A phenylalanine, set among aliphatic side chains and bordered by lysines, marks the binding site on the target, a RelE/StbE family addiction module toxin from Treponema. A 76-residue minibinder meets this surface mainly through its third helix. All structures and outcomes here are computed rather than measured, and may not reflect real binding.

Target sequence: MAYKVRIADTAKANLDEIIRYIAEKLSNSKAAVSLLADFEKCKNNLKDLPYMYPLCNDTRLQKKGYRRFLFYKNYVALYSINDKGKIVNILHIFYAECDYAKSV

Starting binder: MSPRAQEIYRRKEAALERLRSAGKSEQPETLLELRRIARAGLAEVDEILENTPEDLDDAEFLDDIWLILLRAIAAA

Here is the predicted structure of the unmutated complex.
């Protein structure tokens, strides 16, 4: 069966902050819409292929089974898989290769 | 999908659609109003998810409505 894909409150807050910056501060609606489209494409893949993206490089997150996908140039979405419930949770979204392991 | 989730979708989309089709407005005040309406919708969706953690299909649908509203903000 397909997985249900949820977006955690933390990830919603991250994405909202990114869109505020790009669309409102930078006045770049085209980039903001493209970023959301790419996020949605990657999110939709998780419904059928939750394991398609690699584990996080950080050892602590990797041991927890956390995975990540890259979208729109330099953004990273961190997600977990609940196999028992058939649920994917998108937990955080970060810009660039910052040390997000310290923040999660 | 629950009737409550369907009602929320209809109410928010209808309001945003009316604002967007009131004319092809480029006025800064109109863009600000559209963004305010969409942001009120985001807050409402978040409140419902917080207070009514029910069917997983409904929760996933509300996440999708949330993304639709965020896309309207991005496009405005």
């Amino acid at each position: 069966m397909a997985y249900k894909v949820r977006i955690a409150d933390t990830a919603k807050a991250n994405l909202d902050e990114i869109i505020r910056y790009i669309a409102e501060k930078l006045s770049n609606s085209k980039a903001a819409v493209s970023l959301l489209a790419d996020f949605e494409k990657c999110k939709n893949n998780l419904k059928d292929l939750p394991y398609m993206y690699p584990l996080c490089n950080d050892t602590r997150l990797q041991k927890k089974g956390y995975r990540r996908f890259l979208f729109y140039k330099n953004y990273v979405a961190l997600y977990s898989i609940n196999d028992k419930g058939k649920i994917v949770n998108i937990l955080h979204i970060f810009y660039a290769e910052c040390d997000y392991a310290k923040s999660v | 999908m629950s009737p409550r989730a369907q009602e929320i979708y209809r109410r928010k989309e209808a309001a945003l659609e009316r604002l967007r089709s009131a004319g092809k407005s480029e006025q800064p005040e109109t863009l600000l109003e559209l963004r305010r309406i969409a942001r009120a919708g985001l807050a409402e969706v978040d409140e419902i998810l917080e207070n009514t953690p029910e069917d997983l299909d409904d929760a996933e649908f509300l996440d999708d409505i949330w993304l639709i509203l965020l896309r309207a903000i991005a496009a405005a």

Every mutation is made in the binder, on the best design so far, called the incumbent.

## Trial 1: p.Ala74Met

With p.Ala74Met, binding is expected to decrease relative to the incumbent. Binder Ala74 rests against target Ala32 and makes a backbone hydrogen bond to target Ser29. Methionine reaches target Ile19 but gives up that bond, and binder Arg39 loses its salt bridges, suggesting that the bulk disturbs the fit.

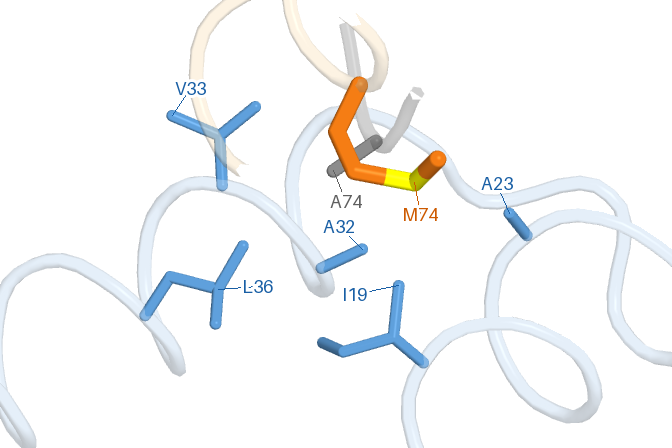
p.Ala74Met, with the old side chain gray, the new one orange, and target Ile19, Ala32 and their neighbors blue. Dashes in these pictures mark polar contacts in a single prediction; a bond that most other predictions lack is treated as absent in the text.

## Trial 2: p.Asp63Arg

p.Asp63Arg has essentially no effect on predicted binding and is not kept. Binder Asp63 pairs with target Arg6 and Lys12 and hydrogen-bonds to the target's Ile7 backbone. Arginine holds no stable contact, but the binder docks differently, so the tie says little about the original pose.

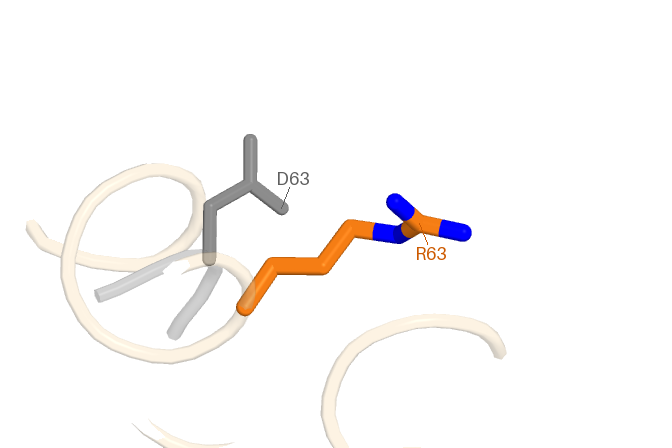
p.Asp63Arg, with the old binder laid onto the new pose.

## Trial 3: p.Arg71Ala

In the p.Arg71Ala variant, modelled recognition of the target about equals that of the incumbent, which stays. Binder Arg71 lies against target Leu36 and pairs with target Glu40, whereas alanine only grazes target Val33 and Leu36. The salt bridge appears dispensable.

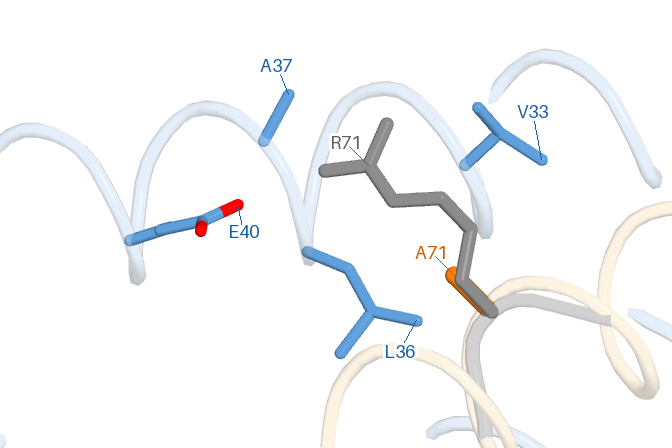
p.Arg71Ala beside target Val33, Leu36 and Glu40.

## Trial 4: p.Arg35Lys, p.Leu67Phe, p.Ala75Gln

Together, p.Arg35Lys, p.Leu67Phe and p.Ala75Gln leave predicted binding about as it is, and are dropped. Binder position 67 keeps target Phe39 but trades the target's Ile7 and Lys43 for Leu15, Leu36 and Glu40. Binder Gln75 gains target Val33, while position 35 releases target Glu24. Gains and losses may cancel.

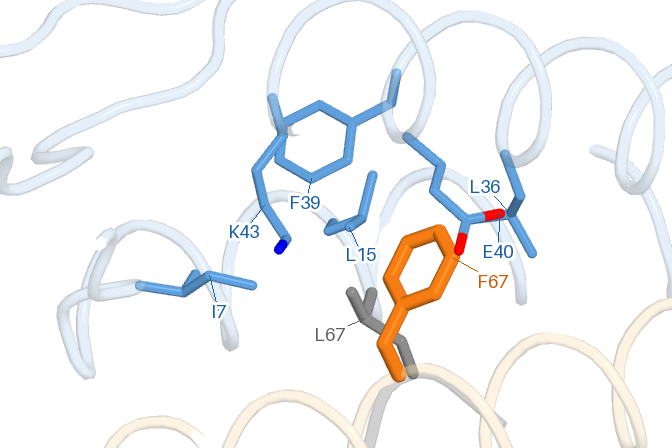
p.Leu67Phe among target Ile7, Leu15, Leu36 and Phe39.

## Trial 5: p.Lys12Ile

For this binder, p.Lys12Ile is predicted to help binding, and the variant becomes the incumbent. Neither side chain, on the binder's first helix, holds a target contact, and binder Asp46 loses its salt bridge to the target's own Lys12. The contacts do not explain the gain.

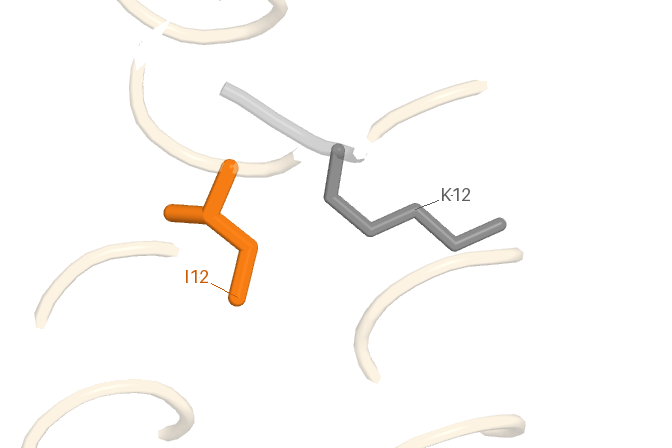
p.Lys12Ile, with no target residue close enough to draw.

## Trial 6: p.Arg39Tyr, p.Trp66Tyr, p.Leu67His

Against the incumbent, the variant with p.Arg39Tyr, p.Trp66Tyr and p.Leu67His loses heavily on predicted affinity and cannot be placed reliably. In the incumbent, binder Arg39 pairs with target Glu24, Trp66 covers target Lys12 and Asp16, and Leu67 sits among target Ile7, Phe39 and Lys43. More polar rings at 66 and 67 may suit this surface poorly.

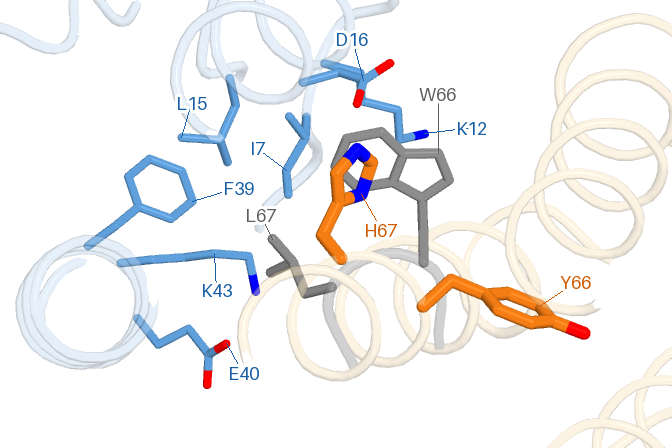
p.Leu67His and p.Trp66Tyr laid onto the earlier pose, near target Lys12 and Phe39.

## Trial 7: p.Leu49Asp, p.Glu60Gln, p.Arg71His

Once p.Leu49Asp, p.Glu60Gln and p.Arg71His are introduced, binding is expected to fall sharply. Binder position 49, previously marginal, gains salt bridges to target Arg6 and Lys12 but approaches the like-charged target Asp9. Binder Gln60 keeps glutamate's contacts, and His71 hydrogen-bonds to target Glu40 in place of a salt bridge. Repulsion may contribute, though no mutation is isolated.

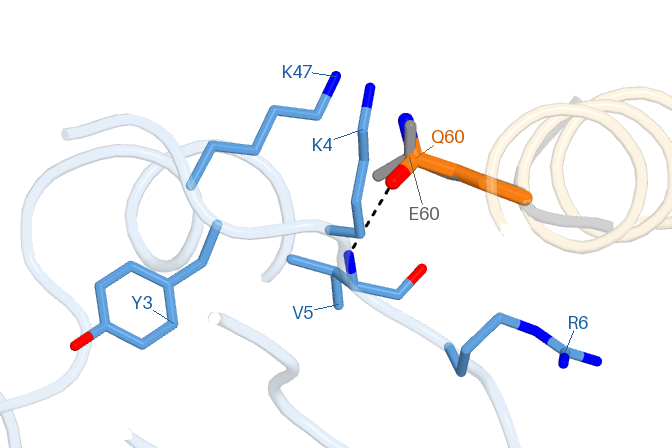
p.Glu60Gln beside target Lys4, Val5 and Arg6.

## Trial 8: p.Asp57Gln

p.Asp57Gln weakens predicted binding. Binder Asp57 forms a salt bridge with Lys4 on the target's strand, while neutral glutamine finds no lasting partner. The charge probably helps secure the start of the third helix.

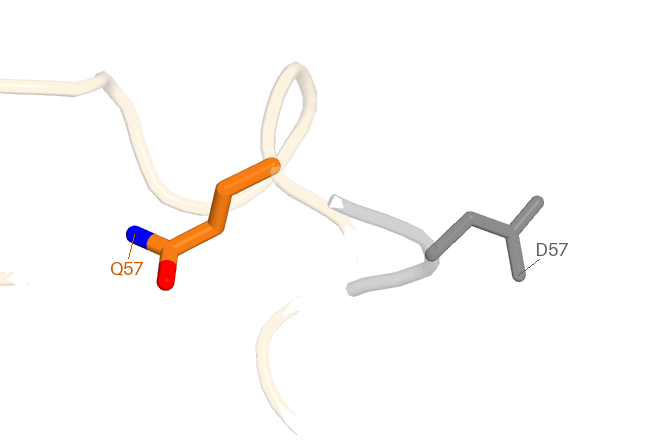
p.Asp57Gln, with the old binder superposed on the new pose.

## Trial 9: p.Ser21Arg, p.Trp66His, p.Arg71Ala

With p.Ser21Arg, p.Trp66His and p.Arg71Ala, modelled recognition is far poorer than in the incumbent, and no dependable pose emerges. Binder Ser21 has no stable target contact and p.Arg71Ala alone is neutral, so suspicion falls on losing tryptophan's broad cover over target Lys12 and Asp16.

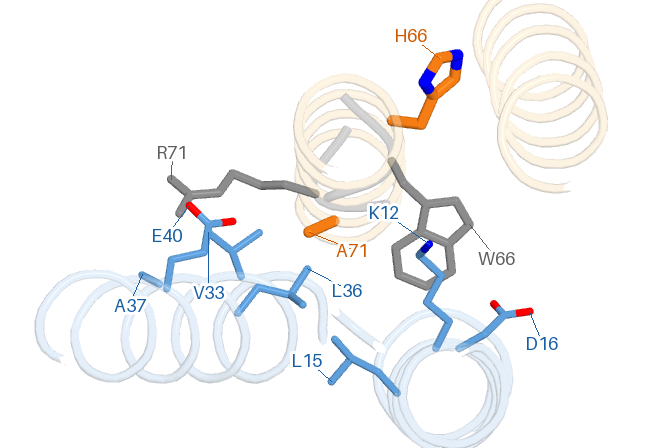
p.Arg71Ala and p.Trp66His laid onto the earlier pose, near target Lys12, Asp16 and Leu36.

## Trial 10: p.Arg71Met, p.Ile73Asn, p.Ala74Gln

The predicted effect of p.Arg71Met, p.Ile73Asn and p.Ala74Gln is to weaken binding greatly. Binder Met71 touches target Glu40 without the former charge pairing, and Asn73 loses a faint contact with target Glu24. Binder Gln74, like methionine earlier, reaches target Ile19 and forfeits the bond to target Ser29, again hinting at limited room.

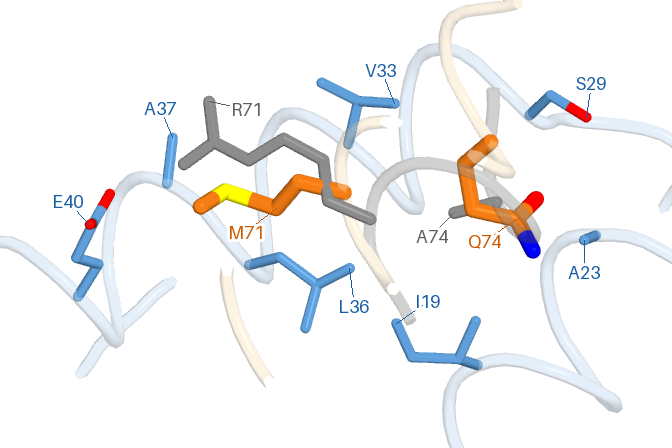
p.Ala74Gln and p.Arg71Met near target Ile19, Ser29 and Glu40.

## Trial 11: p.Ala76Tyr

For this binder, p.Ala76Tyr hinders computed binding. The terminal alanine only brushes target Ser29, and tyrosine settles on nothing in the target. So small a contact change does not explain the loss.

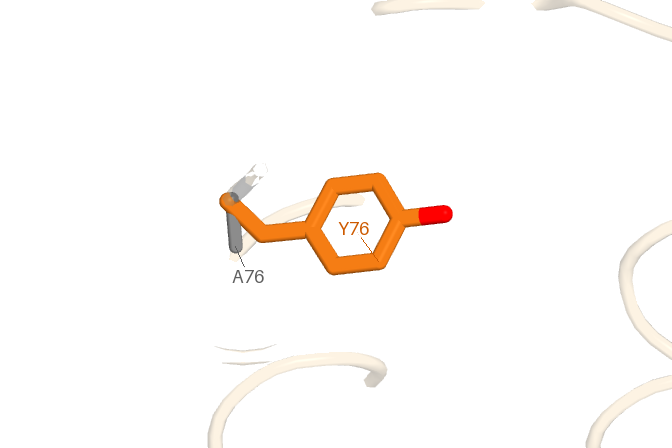
p.Ala76Tyr, with no target residue near enough to show.

## Trial 12: p.Arg39Asp, p.Leu56Val, p.Leu67Trp

The variant combining p.Arg39Asp, p.Leu56Val and p.Leu67Trp loses to the incumbent by a wide margin on predicted affinity, and its placement is uncertain. Aspartate could repel target Glu24, valine could fall short of target Ile87, and tryptophan could overfill leucine's space beside target Phe39. These possibilities cannot be separated.

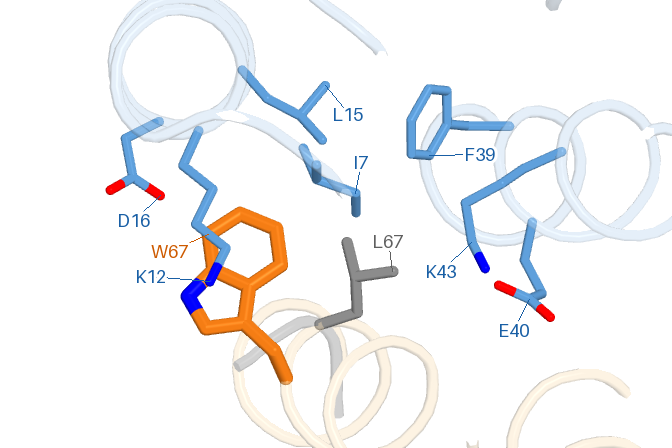
p.Leu67Trp with target Ile7, Phe39 and Lys43.

## Trial 13: p.Leu70Phe

With p.Leu70Phe, binding is expected to decrease. Both side chains contact target Leu15, Asp16, Ile19 and Leu36, so the ring adds no partner. Other contacts lapse, including that of binder Ala74 with target Ala32, suggesting that leucine already fills this largely hydrophobic patch.

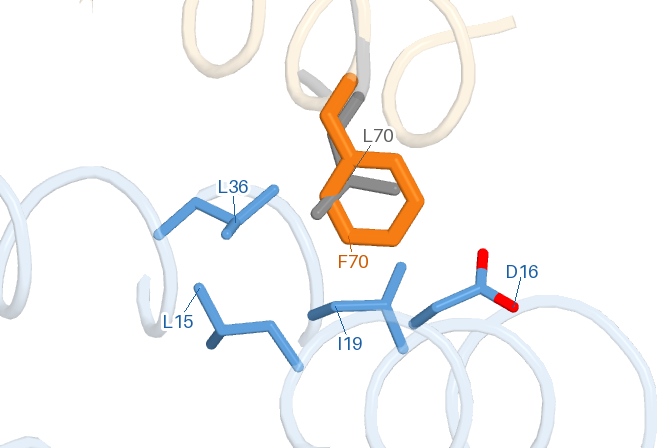
p.Leu70Phe against target Leu15, Asp16, Ile19 and Leu36.

## Trial 14: p.Arg39Tyr

p.Arg39Tyr weakens modelled binding. Binder Arg39 pairs with target Glu24 while lying near the positive target Arg20. Tyrosine removes that repulsion and hydrogen-bonds to both, but apparently this does not make up for the lost charge.

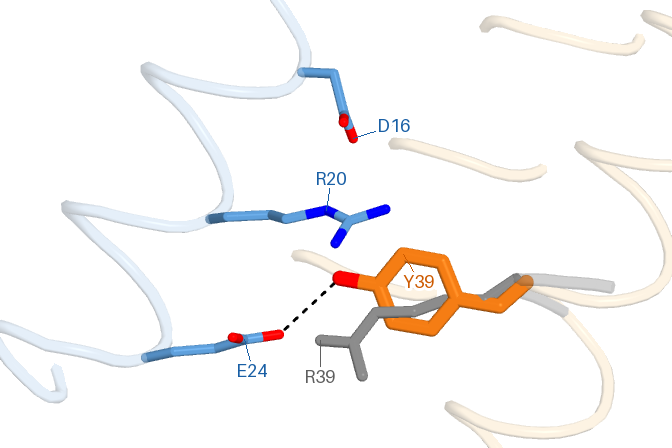
p.Arg39Tyr facing target Asp16, Arg20 and Glu24.

## Trial 15: p.Glu60Asp

In the p.Glu60Asp variant, predicted recognition is poorer than in the incumbent. Both acids lie against target Lys4, but only glutamate hydrogen-bonds to the backbone of target Val5. With charge unchanged, the likely cause is aspartate's shorter reach.

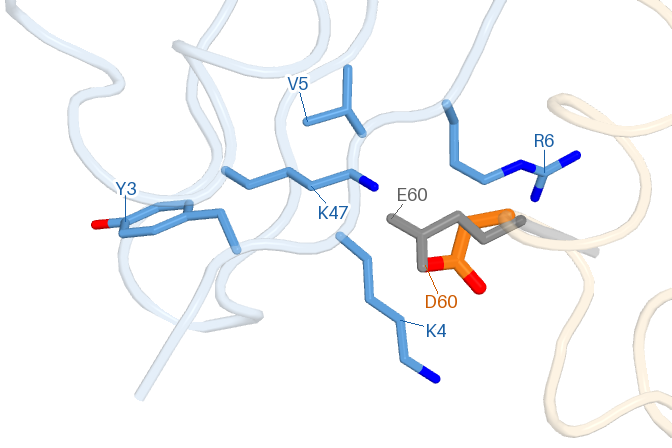
p.Glu60Asp alongside target Lys4 and Val5.

## Trial 16: p.Arg35Leu, p.Asp46Gly, p.Asp64Asn

What p.Arg35Leu, p.Asp46Gly and p.Asp64Asn do to predicted binding is weaken it. Binder position 64 exchanges its salt bridge with target Lys43 for a hydrogen bond, position 35 loses target Glu24, and position 46 no longer skims target Lys12. Glycine may also loosen the second helix, and the individual costs are unknown.

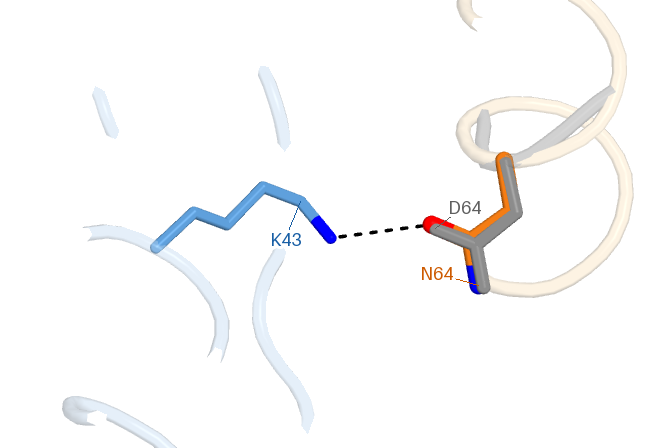
p.Asp64Asn next to target Lys43.

## Trial 17: p.Arg71Ala, p.Ile73Leu, p.Ala75Ile

For this binder, p.Arg71Ala, p.Ile73Leu and p.Ala75Ile greatly help predicted binding, and all three enter the incumbent. Binder Ile75 rests on target Val33, which alanine hardly reaches. Binder Ala71 gives up the salt bridge to target Glu40, Leu73 holds no target contact, and Trp66 trades target Asp16 for Leu15. Added hydrophobic contact is a plausible cause, but the gain belongs to the combination.

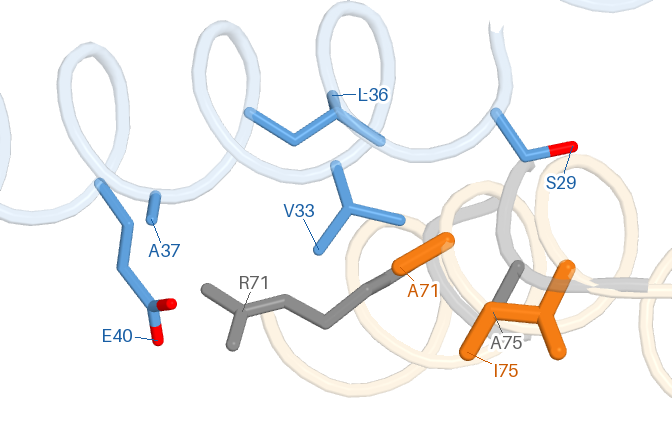
p.Arg71Ala and p.Ala75Ile near target Val33, Leu36 and Glu40.

## Trial 18: p.Trp66Asp

Against the incumbent, the p.Trp66Asp variant loses badly on predicted affinity. Binder Trp66 spans target Lys12 and Leu15. Aspartate forms a salt bridge with that lysine, but the pose shifts, with binder Leu67 leaving target Ile7 and Lys43, and binder Leu70 leaving target Leu15. A charge pair seems a poor substitute for the large ring.

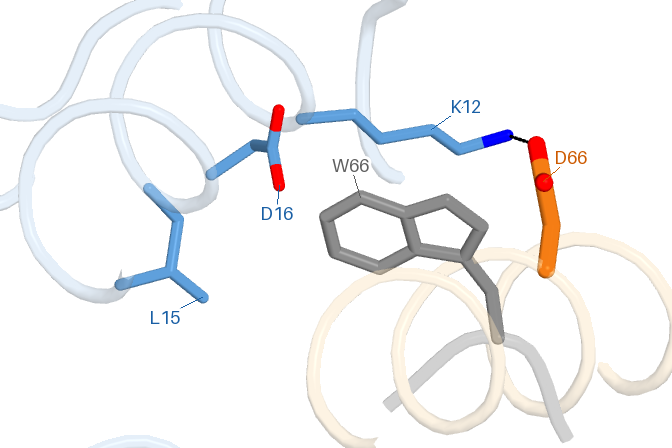
p.Trp66Asp beside target Lys12, Leu15 and Asp16.

## Final design and target preferences

The best design comes from trial 17 and carries p.Lys12Ile, p.Arg71Ala, p.Ile73Leu and p.Ala75Ile. It is predicted to bind far better than the starting binder, with a confidently modelled interface.

Final binder: MSPRAQEIYRRIEAALERLRSAGKSEQPETLLELRRIARAGLAEVDEILENTPEDLDDAEFLDDIWLILLAALAIA

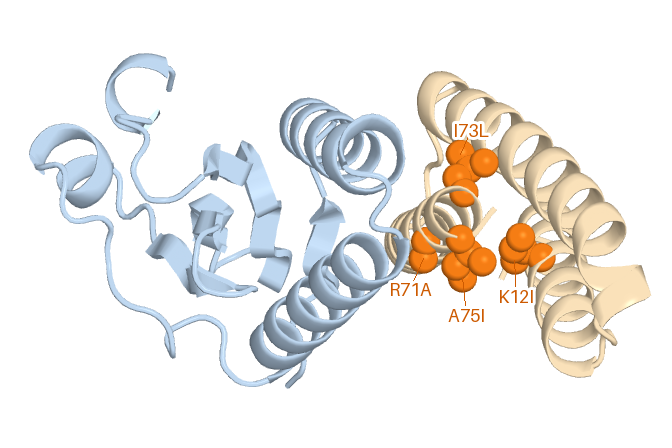
The final complex, with the target pale blue, the binder pale orange and the mutated side chains as orange spheres.

The predictions favor a helix with a closely fitted hydrophobic face: binder Trp66 over target Lys12 and Leu15, Leu67 beside target Ile7 and Phe39, and Leu70 against target Ile19 and Leu36. A small Ala74 near target Ser29 completes the face, along with Ile75 on target Val33 when combined with binder Ala71 and Leu73. Away from the interface, isoleucine is favored over lysine at binder position 12.

Along the target's strand and basic rim, the predictions favor acids: binder Asp57 for target Lys4, and the longer Glu60 for the target's Val5 backbone. Binder Asp63 and Asp64 also form salt bridges, though their necessity is less clear. The changes to avoid are replacing Trp66, enlarging binder positions 70 or 74, neutralizing Asp57, shortening Glu60, and placing tyrosine at 39 or 76.